Researcher: The target is a DUF2507 domain-containing protein from Lactobacillaceae: MQDNSEQLYFINSLYRDCILSEILGKDASDILYWAGKRVSRRYDLSDIDDLPEFFRIAQFGQLKLISNRRKTVVFELSGQNVTDRIESSITEFTIESGIIAECIARENKTNAEAVANIDSKRKVVEIVVQYD

The starting binder is a nanobody: EVQLVESGGGLVQPGGSLRLSCAASGFNVGHSTMYWVRQAPGKGLEWVSEISSLGGITKYPDSVKGRFTISRDNAKNTLYLQMNSLRPEDTAVYYCAKIRKSFLGPPKFYRGQGTLVTVSS

Computed backbone of the complex, before any changes:
Amino acid sequence: MQDNSEQLYFINSLYRDCILSEILGKDASDILYWAGKRVSRRYDLSDIDDLPEFFRIAQFGQLKLISNRRKTVVFELSGQNVTDRIESSITEFTIESGIIAECIARENKTNAEAVANIDSKRKVVEIVVQYD
Amino acid sequence: EVQLVESGGGLVQPGGSLRLSCAASGFNVGHSTMYWVRQAPGKGLEWVSEISSLGGITKYPDSVKGRFTISRDNAKNTLYLQMNSLRPEDTAVYYCAKIRKSFLGPPKFYRGQGTLVTVSS
Repeated sequence: MQDNSEQLYFINSLYRDCILSEILGKDASDILYWAGKRVSRRYDLSDIDDLPEFFRIAQFGQLKLISNRRKTVVFELSGQNVTDRIESSITEFTIESGIIAECIARENKTNAEAVANIDSKRKVVEIVVQYD
Repeated sequence: EVQLVESGGGLVQPGGSLRLSCAASGFNVGHSTMYWVRQAPGKGLEWVSEISSLGGITKYPDSVKGRFTISRDNAKNTLYLQMNSLRPEDTAVYYCAKIRKSFLGPPKFYRGQGTLVTVSS
């Protein structure tokens, strides 16, 4: 019971950072980005206010909106899972990026794309979304 | 804790105008899709406007399109409904509302106490 968070981290790392990574190979980042967009549609994530709870439940981490200027939205992704993945030299955060990009695209009825920037010092990920 | 407080209702003559306000707390109105709904006497809730979070895309049913305008002031965390060319059938209690999805249970519907609008000679 007291190690449930460690078990969840291991399960997520096993399926995502080992099994899925091996299956997808060199195309993993591109495919997972589009998979994130499909996840956003499946769970009908078309409101930014829905993203923090979804990210928490899905164990992606704590998602926080940092800035929202015309056509550019910046989020920060943090938490133990994010820290552990960064410390394990994982650079792939494209599922999360795809989820957020599609959410913003659907809400604004436009194209949107996202990139993830890892802050290795703070152990957080900056996700920058630009939309038309 | 999400809280919504409507104000600005009153008695107005047909053809008149009225502006409703909704003070929000516990969340940012600019990060959420917001709604105005109304309930006429003896009737169910009717959706009357919607504004999206970031882009501010607005939607209206045909019954109010061109007469009602939803807007917000993110600095004051306040939602507005401008109602013009009011008709007797617009008489209702007006609520601002928010729906928050729950991925482990049913969605949560938030609204305030409402503000009464009466359109009458």

Where do they meet?

Modeller: At a site made largely of helices and loops. Every structure and outcome here is predicted, not measured. Numbering runs sequentially along each chain, without an antibody scheme.

The binder's CDR1 lies against target Asp47 and Asp49. CDR2 sets Leu54 among target Ile48, Asn68, Val73 and Ile104, and hydrogen-bonds to Glu107 and Asn108. In CDR3, Lys98 and Arg100 form salt bridges with target Asp49, Lys101 pairs with target Asp44, and Phe103 covers a mostly hydrophobic patch.

Researcher: Could T33V, L54I and G55N give the binder a tighter hold?

Modeller: Yes, a far tighter predicted hold. Val33 keeps threonine's backbone hydrogen bond to target Asp47 and adds packing against Asp47 and Glu107. Ile54 stays against target Ile48 and Val73, reaches Asn108 and Tyr131, and moves its backbone bond from Glu107 to Asn68. Asn55 supplies what glycine lacks, a side chain that bonds to the backbone of target Asn108. The closer fit probably helps, though no single mutation can take the credit. This candidate becomes the parent, on which new mutations are made and judged.

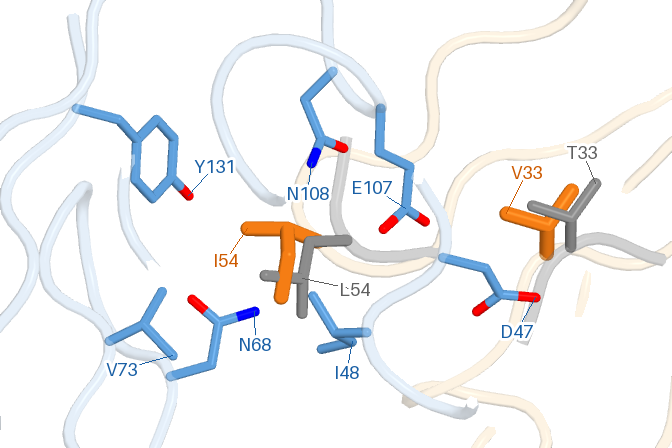
L54I and T33V near target Asp47, Ile48, Val73 and Glu107, with old side chains gray, new ones orange and target residues blue. These views use one predicted model apiece and draw its polar contacts as dashes; a bond that most other predictions lack is treated as absent in the text.

Researcher: Do N55I and K101I strengthen binding?

Modeller: No, predicted binding gets weaker. Ile55 gains contact with target Thr110 and Tyr131 but cannot make asparagine's side-chain bond to Asn108. Ile101 loses lysine's salt bridge and hydrogen bond to target Asp44. Either polar loss could be responsible.

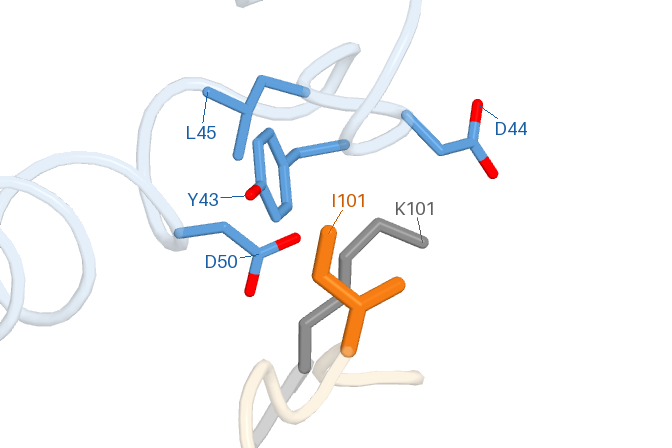
K101I beside target Tyr43, Asp44, Leu45 and Asp50.

Researcher: Do S52E and I54H make the binder stickier?

Modeller: No, far less sticky in the prediction, with no reliable placement on the target. In the parent, Ser52 touches target Glu107 and bonds to Asn108, so glutamate might meet charge repulsion. Polar histidine may also suit Ile54's hydrophobic surroundings poorly.

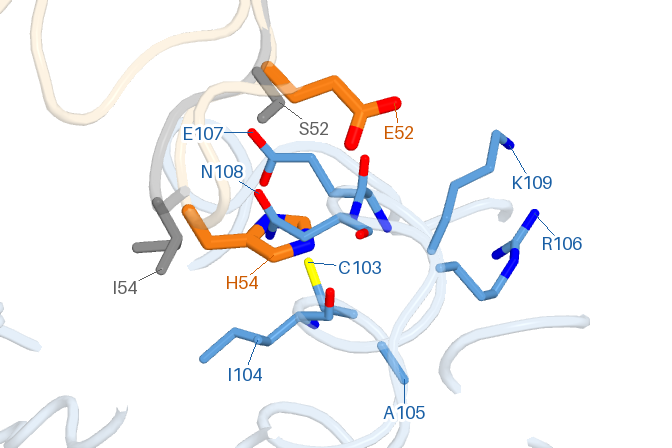
I54H and S52E laid onto the parent's pose, near target Ile104, Glu107 and Asn108.

Researcher: In which direction does S52T push binding?

Modeller: Upward, as modelled. Like serine, Thr52 rests against target Glu107 and hydrogen-bonds to Asn108, so the contacts don't explain the gain. Perhaps the extra methyl group steadies the hydroxyl's orientation. S52T is carried forward.

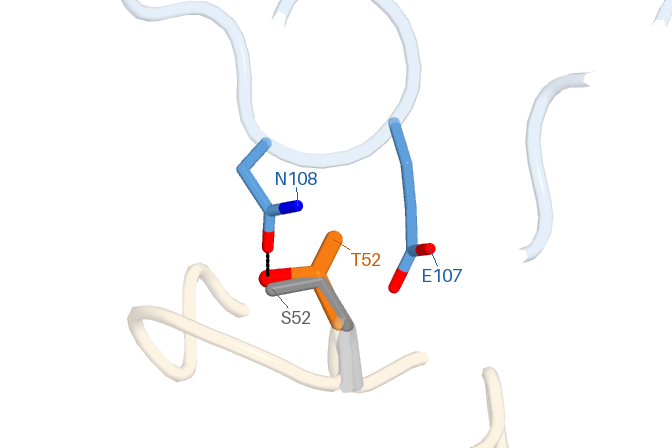
S52T beside target Glu107 and Asn108.

Researcher: Could I54Q with N55S tighten the hold?

Modeller: No, the computed hold is far looser, and the binder shifts. Gln54 leaves isoleucine's pocket around target Ile48, Val73 and Tyr131 to lie against Glu107. Ser55 loses the bonds to target Asn108 and only grazes Glu107 and Lys109. Binder Val33 also parts from target Asp47, suggesting that this CDR2 pair helps position the neighbouring loop.

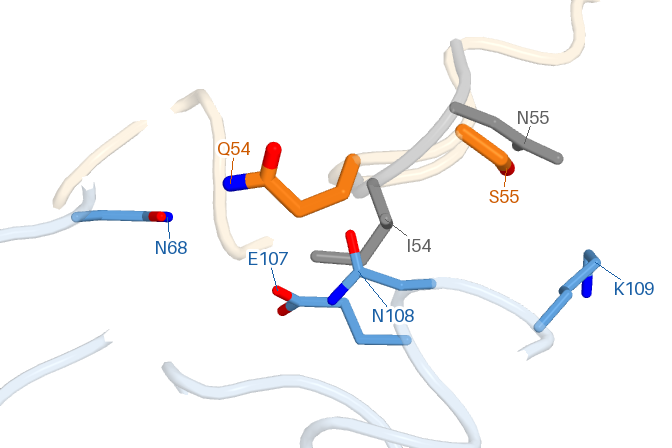
I54Q and N55S near target Asn68, Glu107, Asn108 and Lys109, with the parent laid onto the new pose.

Researcher: Is binding strengthened by H31M, N55Y and R100N?

Modeller: No, it is predicted to be much weaker, and the candidate's position is uncertain. The parent's His31 touches target Leu65, its Asn55 bonds to target Asn108, and its Arg100 pairs with target Asp49. Neutral asparagine cannot keep that salt bridge, but with all three loops changed, the cause is unresolved.

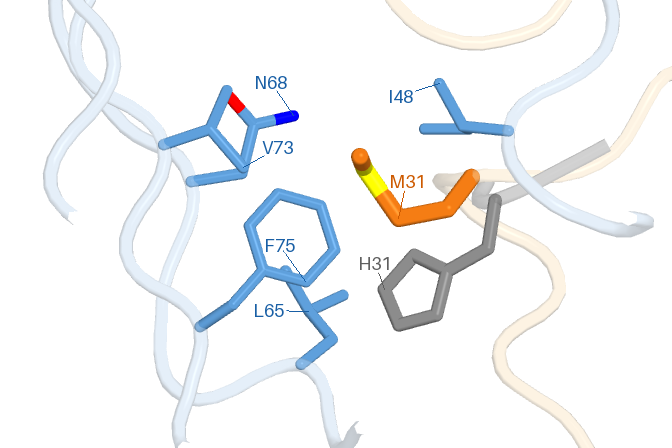
H31M near target Ile48, Leu65, Asn68 and Val73.

Researcher: Does T52N make it stickier?

Modeller: No, the model makes it less sticky. Asn52 keeps threonine's contacts and adds a bond to the backbone of target Glu107. However, binder Ser53 loses contact with target Ile48, binder Ile54 loses its backbone bond to target Asn108, and binder Asn55 changes how it bonds there. The larger side chain seems to gain a hydrogen bond at its neighbours' expense.

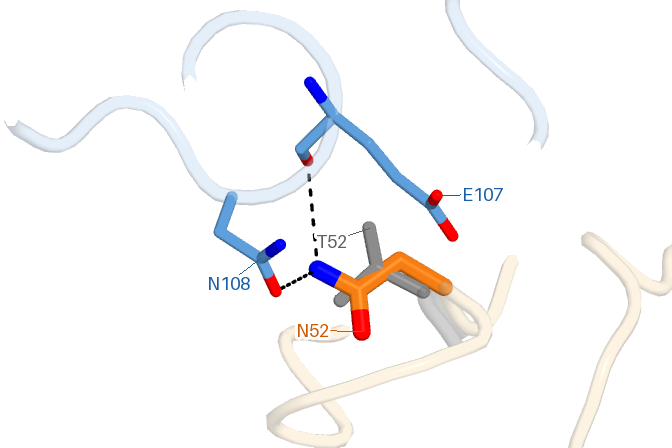
T52N beside target Glu107 and Asn108.

Researcher: Which way do I57L and I99G move binding?

Modeller: Upward in the prediction, and both join the parent. Leu57 keeps isoleucine's contact with target Lys109 but drops Asn108. Ile99 only brushes target Asp47 and Asp50, and Gly99 just Asp47. These contacts offer no clear explanation. Glycine might let CDR3 settle more comfortably, but either mutation could account for the gain.

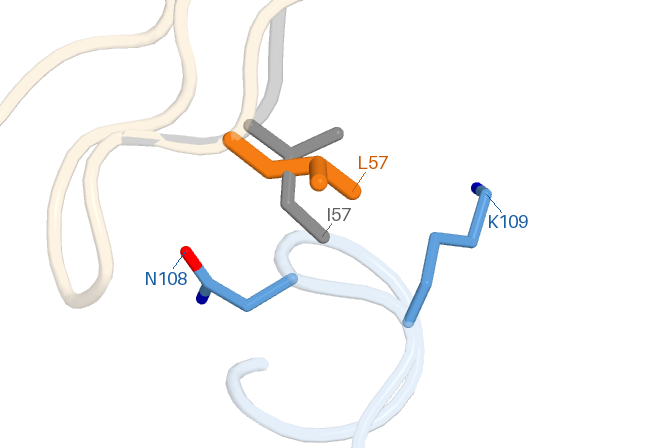
I57L beside target Asn108 and Lys109.

Researcher: Could S32D, I54Q and L57V give a tighter hold?

Modeller: No, a far looser one is expected, and no dependable complex emerges. Ser32 lies against target Asp49, so aspartate would bring like charges together. Gln54 again puts an amide where isoleucine fills a hydrophobic pocket, and Val57 shortens the side chain touching target Lys109. Any of these might contribute.

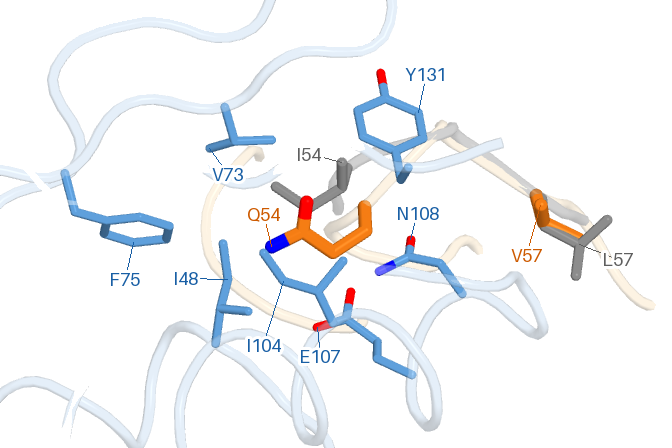
I54Q and L57V laid onto the parent's pose, with target Ile48, Val73, Ile104 and Tyr131.

Researcher: Do I54M and L57Y strengthen binding?

Modeller: No, modelled binding weakens. Met54 retains most of isoleucine's contacts, losing target Ile104 while reaching Leu65 and adding a backbone bond to Tyr131. Tyr57 touches target Lys109, as leucine does. Nothing there clearly explains the decline, though flexible methionine may cost more to hold in place.

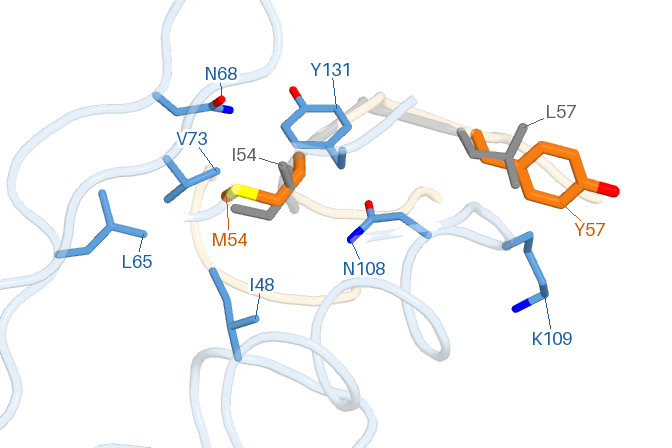
I54M and L57Y with target Ile48, Leu65, Lys109 and Tyr131.

Researcher: Is the binder stickier with H31Y, S32N and R100S?

Modeller: No, it is predicted to be far less sticky and cannot be placed with confidence. Serine cannot replace Arg100's salbridge to target Asp49. The parent's His31 and Ser32 meet that same aspartate, the former through a backbone hydrogen bond, so larger side chains there may add to the disruption.

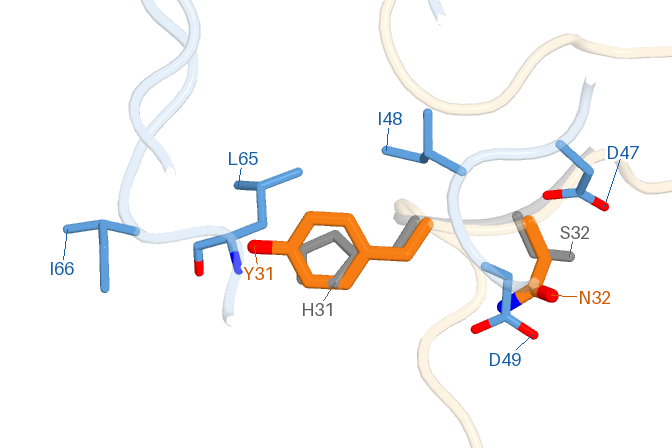
H31Y and S32N laid onto the parent's pose, near target Asp47, Asp49 and Leu65.

Researcher: In which direction does R100E alone push binding?

Modeller: Sharply downward, as computed, leaving no trustworthy binding arrangement. An arginine paired with target Asp49 becomes a carboxylate in an acidic neighbourhood, probably turning attraction into repulsion. This fits both earlier candidates that remove Arg100, although reversing a charge is harsher than neutralising it.

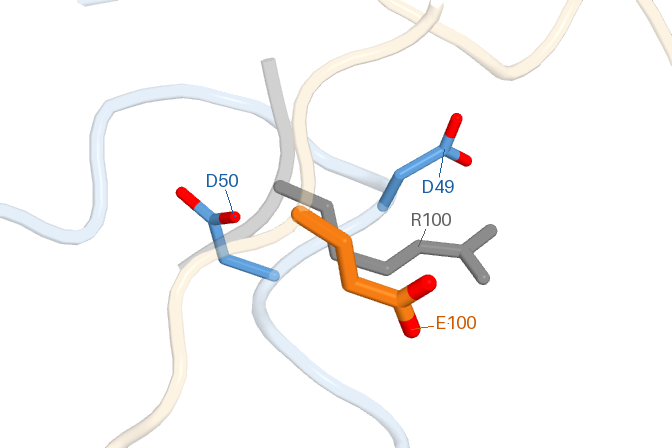
R100E near target Asp49 and Asp50.

Researcher: Could K101A tighten the hold?

Modeller: No, the predicted hold is looser. Ala101 keeps the backbone bond and packing with target Asp50 but loses all of lysine's contacts with Asp44. A new bond from binder Ser32 to target Asp47 apparently fails to compensate. Along with the candidate carrying K101I, this suggests that lysine's reach and charge matter.

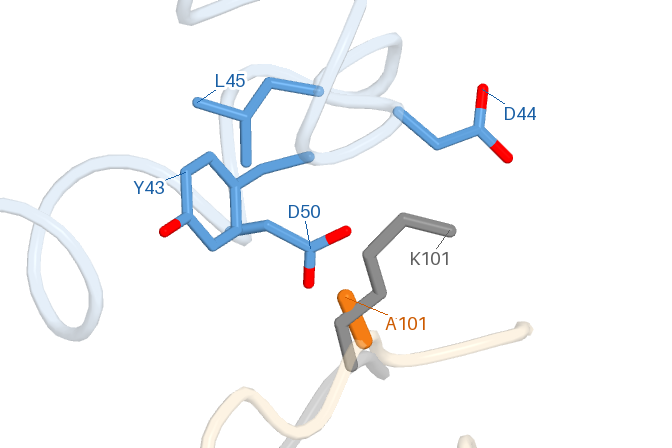
K101A beside target Tyr43, Asp44, Leu45 and Asp50.

Researcher: Does F103Y strengthen binding?

Modeller: No, computed binding gets weaker. Phe103 nestles against target Leu45, Glu53, Phe54 and Ile57. Tyrosine keeps target Leu45 and Phe54 and picks up Tyr43, but loses the other two. Accommodating the hydroxyl may draw the ring away from that part of the helix.

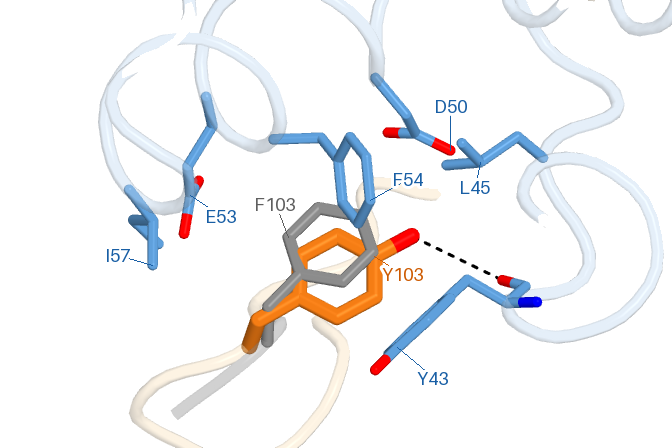
F103Y among target Tyr43, Leu45, Glu53, Phe54 and Ile57.

Researcher: Do S32K and S53M make the binder stickier?

Modeller: No, far less sticky by prediction, with no convincing docked position. Lysine might seem suited to target Asp49, but may not fit where Ser32 does. Methionine removes the Ser53 hydroxyl that bonds to target Glu107 and adds bulk near Ile48. Crowding at either position is plausible.

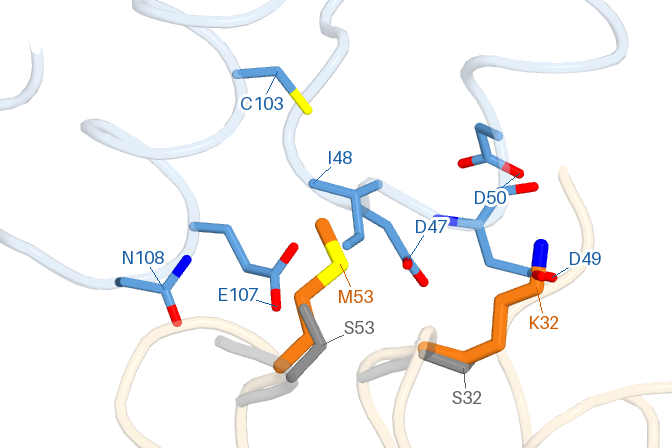
S32K and S53M laid onto the parent's pose, near target Ile48, Asp49 and Glu107.

Researcher: Which design comes out best overall?

Modeller: The one carrying T33V, S52T, L54I, G55N, I57L and I99G. It is predicted to bind far better than the starting nanobody, with a confidently modelled interface.

Its sequence is: EVQLVESGGGLVQPGGSLRLSCAASGFNVGHSVMYWVRQAPGKGLEWVSEITSINGLTKYPDSVKGRFTISRDNAKNTLYLQMNSLRPEDTAVYYCAKGRKSFLGPPKFYRGQGTLVTVSS

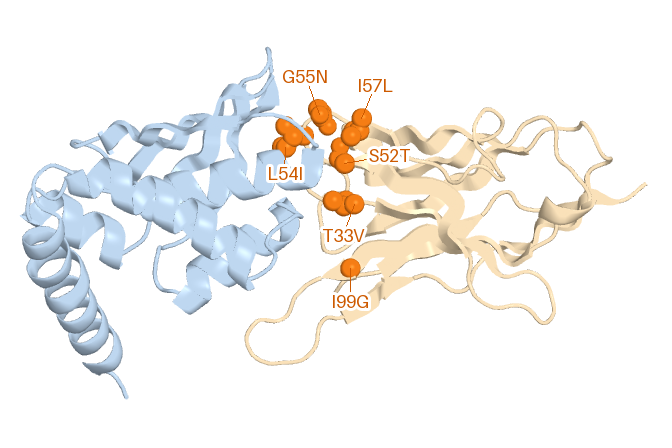
The whole final complex, with the target pale blue, the binder pale orange and side chains that differ from the start as orange spheres.

Researcher: What does this target want from a binder?

Modeller: The predictions favor long, positive CDR3 side chains facing its acidic patch: Arg100 for target Asp49 and Lys101 for target Asp44. Binder Lys98 also pairs with target Asp49, though it is never varied. At binder position 103, phenylalanine suits the hydrophobic patch better than tyrosine.

In CDR2, they favor threonine over serine or asparagine at 52, compact hydrophobic Ile54 in the pocket by target Ile48 and Val73, and hydrogen bonds from Ser53 and Asn55 to target Glu107 and Asn108. In CDR1, they favor small Ser32 and Val33 against the target's aspartates. Apart from position 52, these CDR1 and CDR2 preferences rest on combined mutations, as do the binder's Leu57 and Gly99.

On the binder, the predictions argue against acidic residues facing target carboxylates, stripping CDR3 of its salt bridges, polar replacements at 54, and extra bulk at 32 or 53. An added contact is worth little if it unsettles those around it.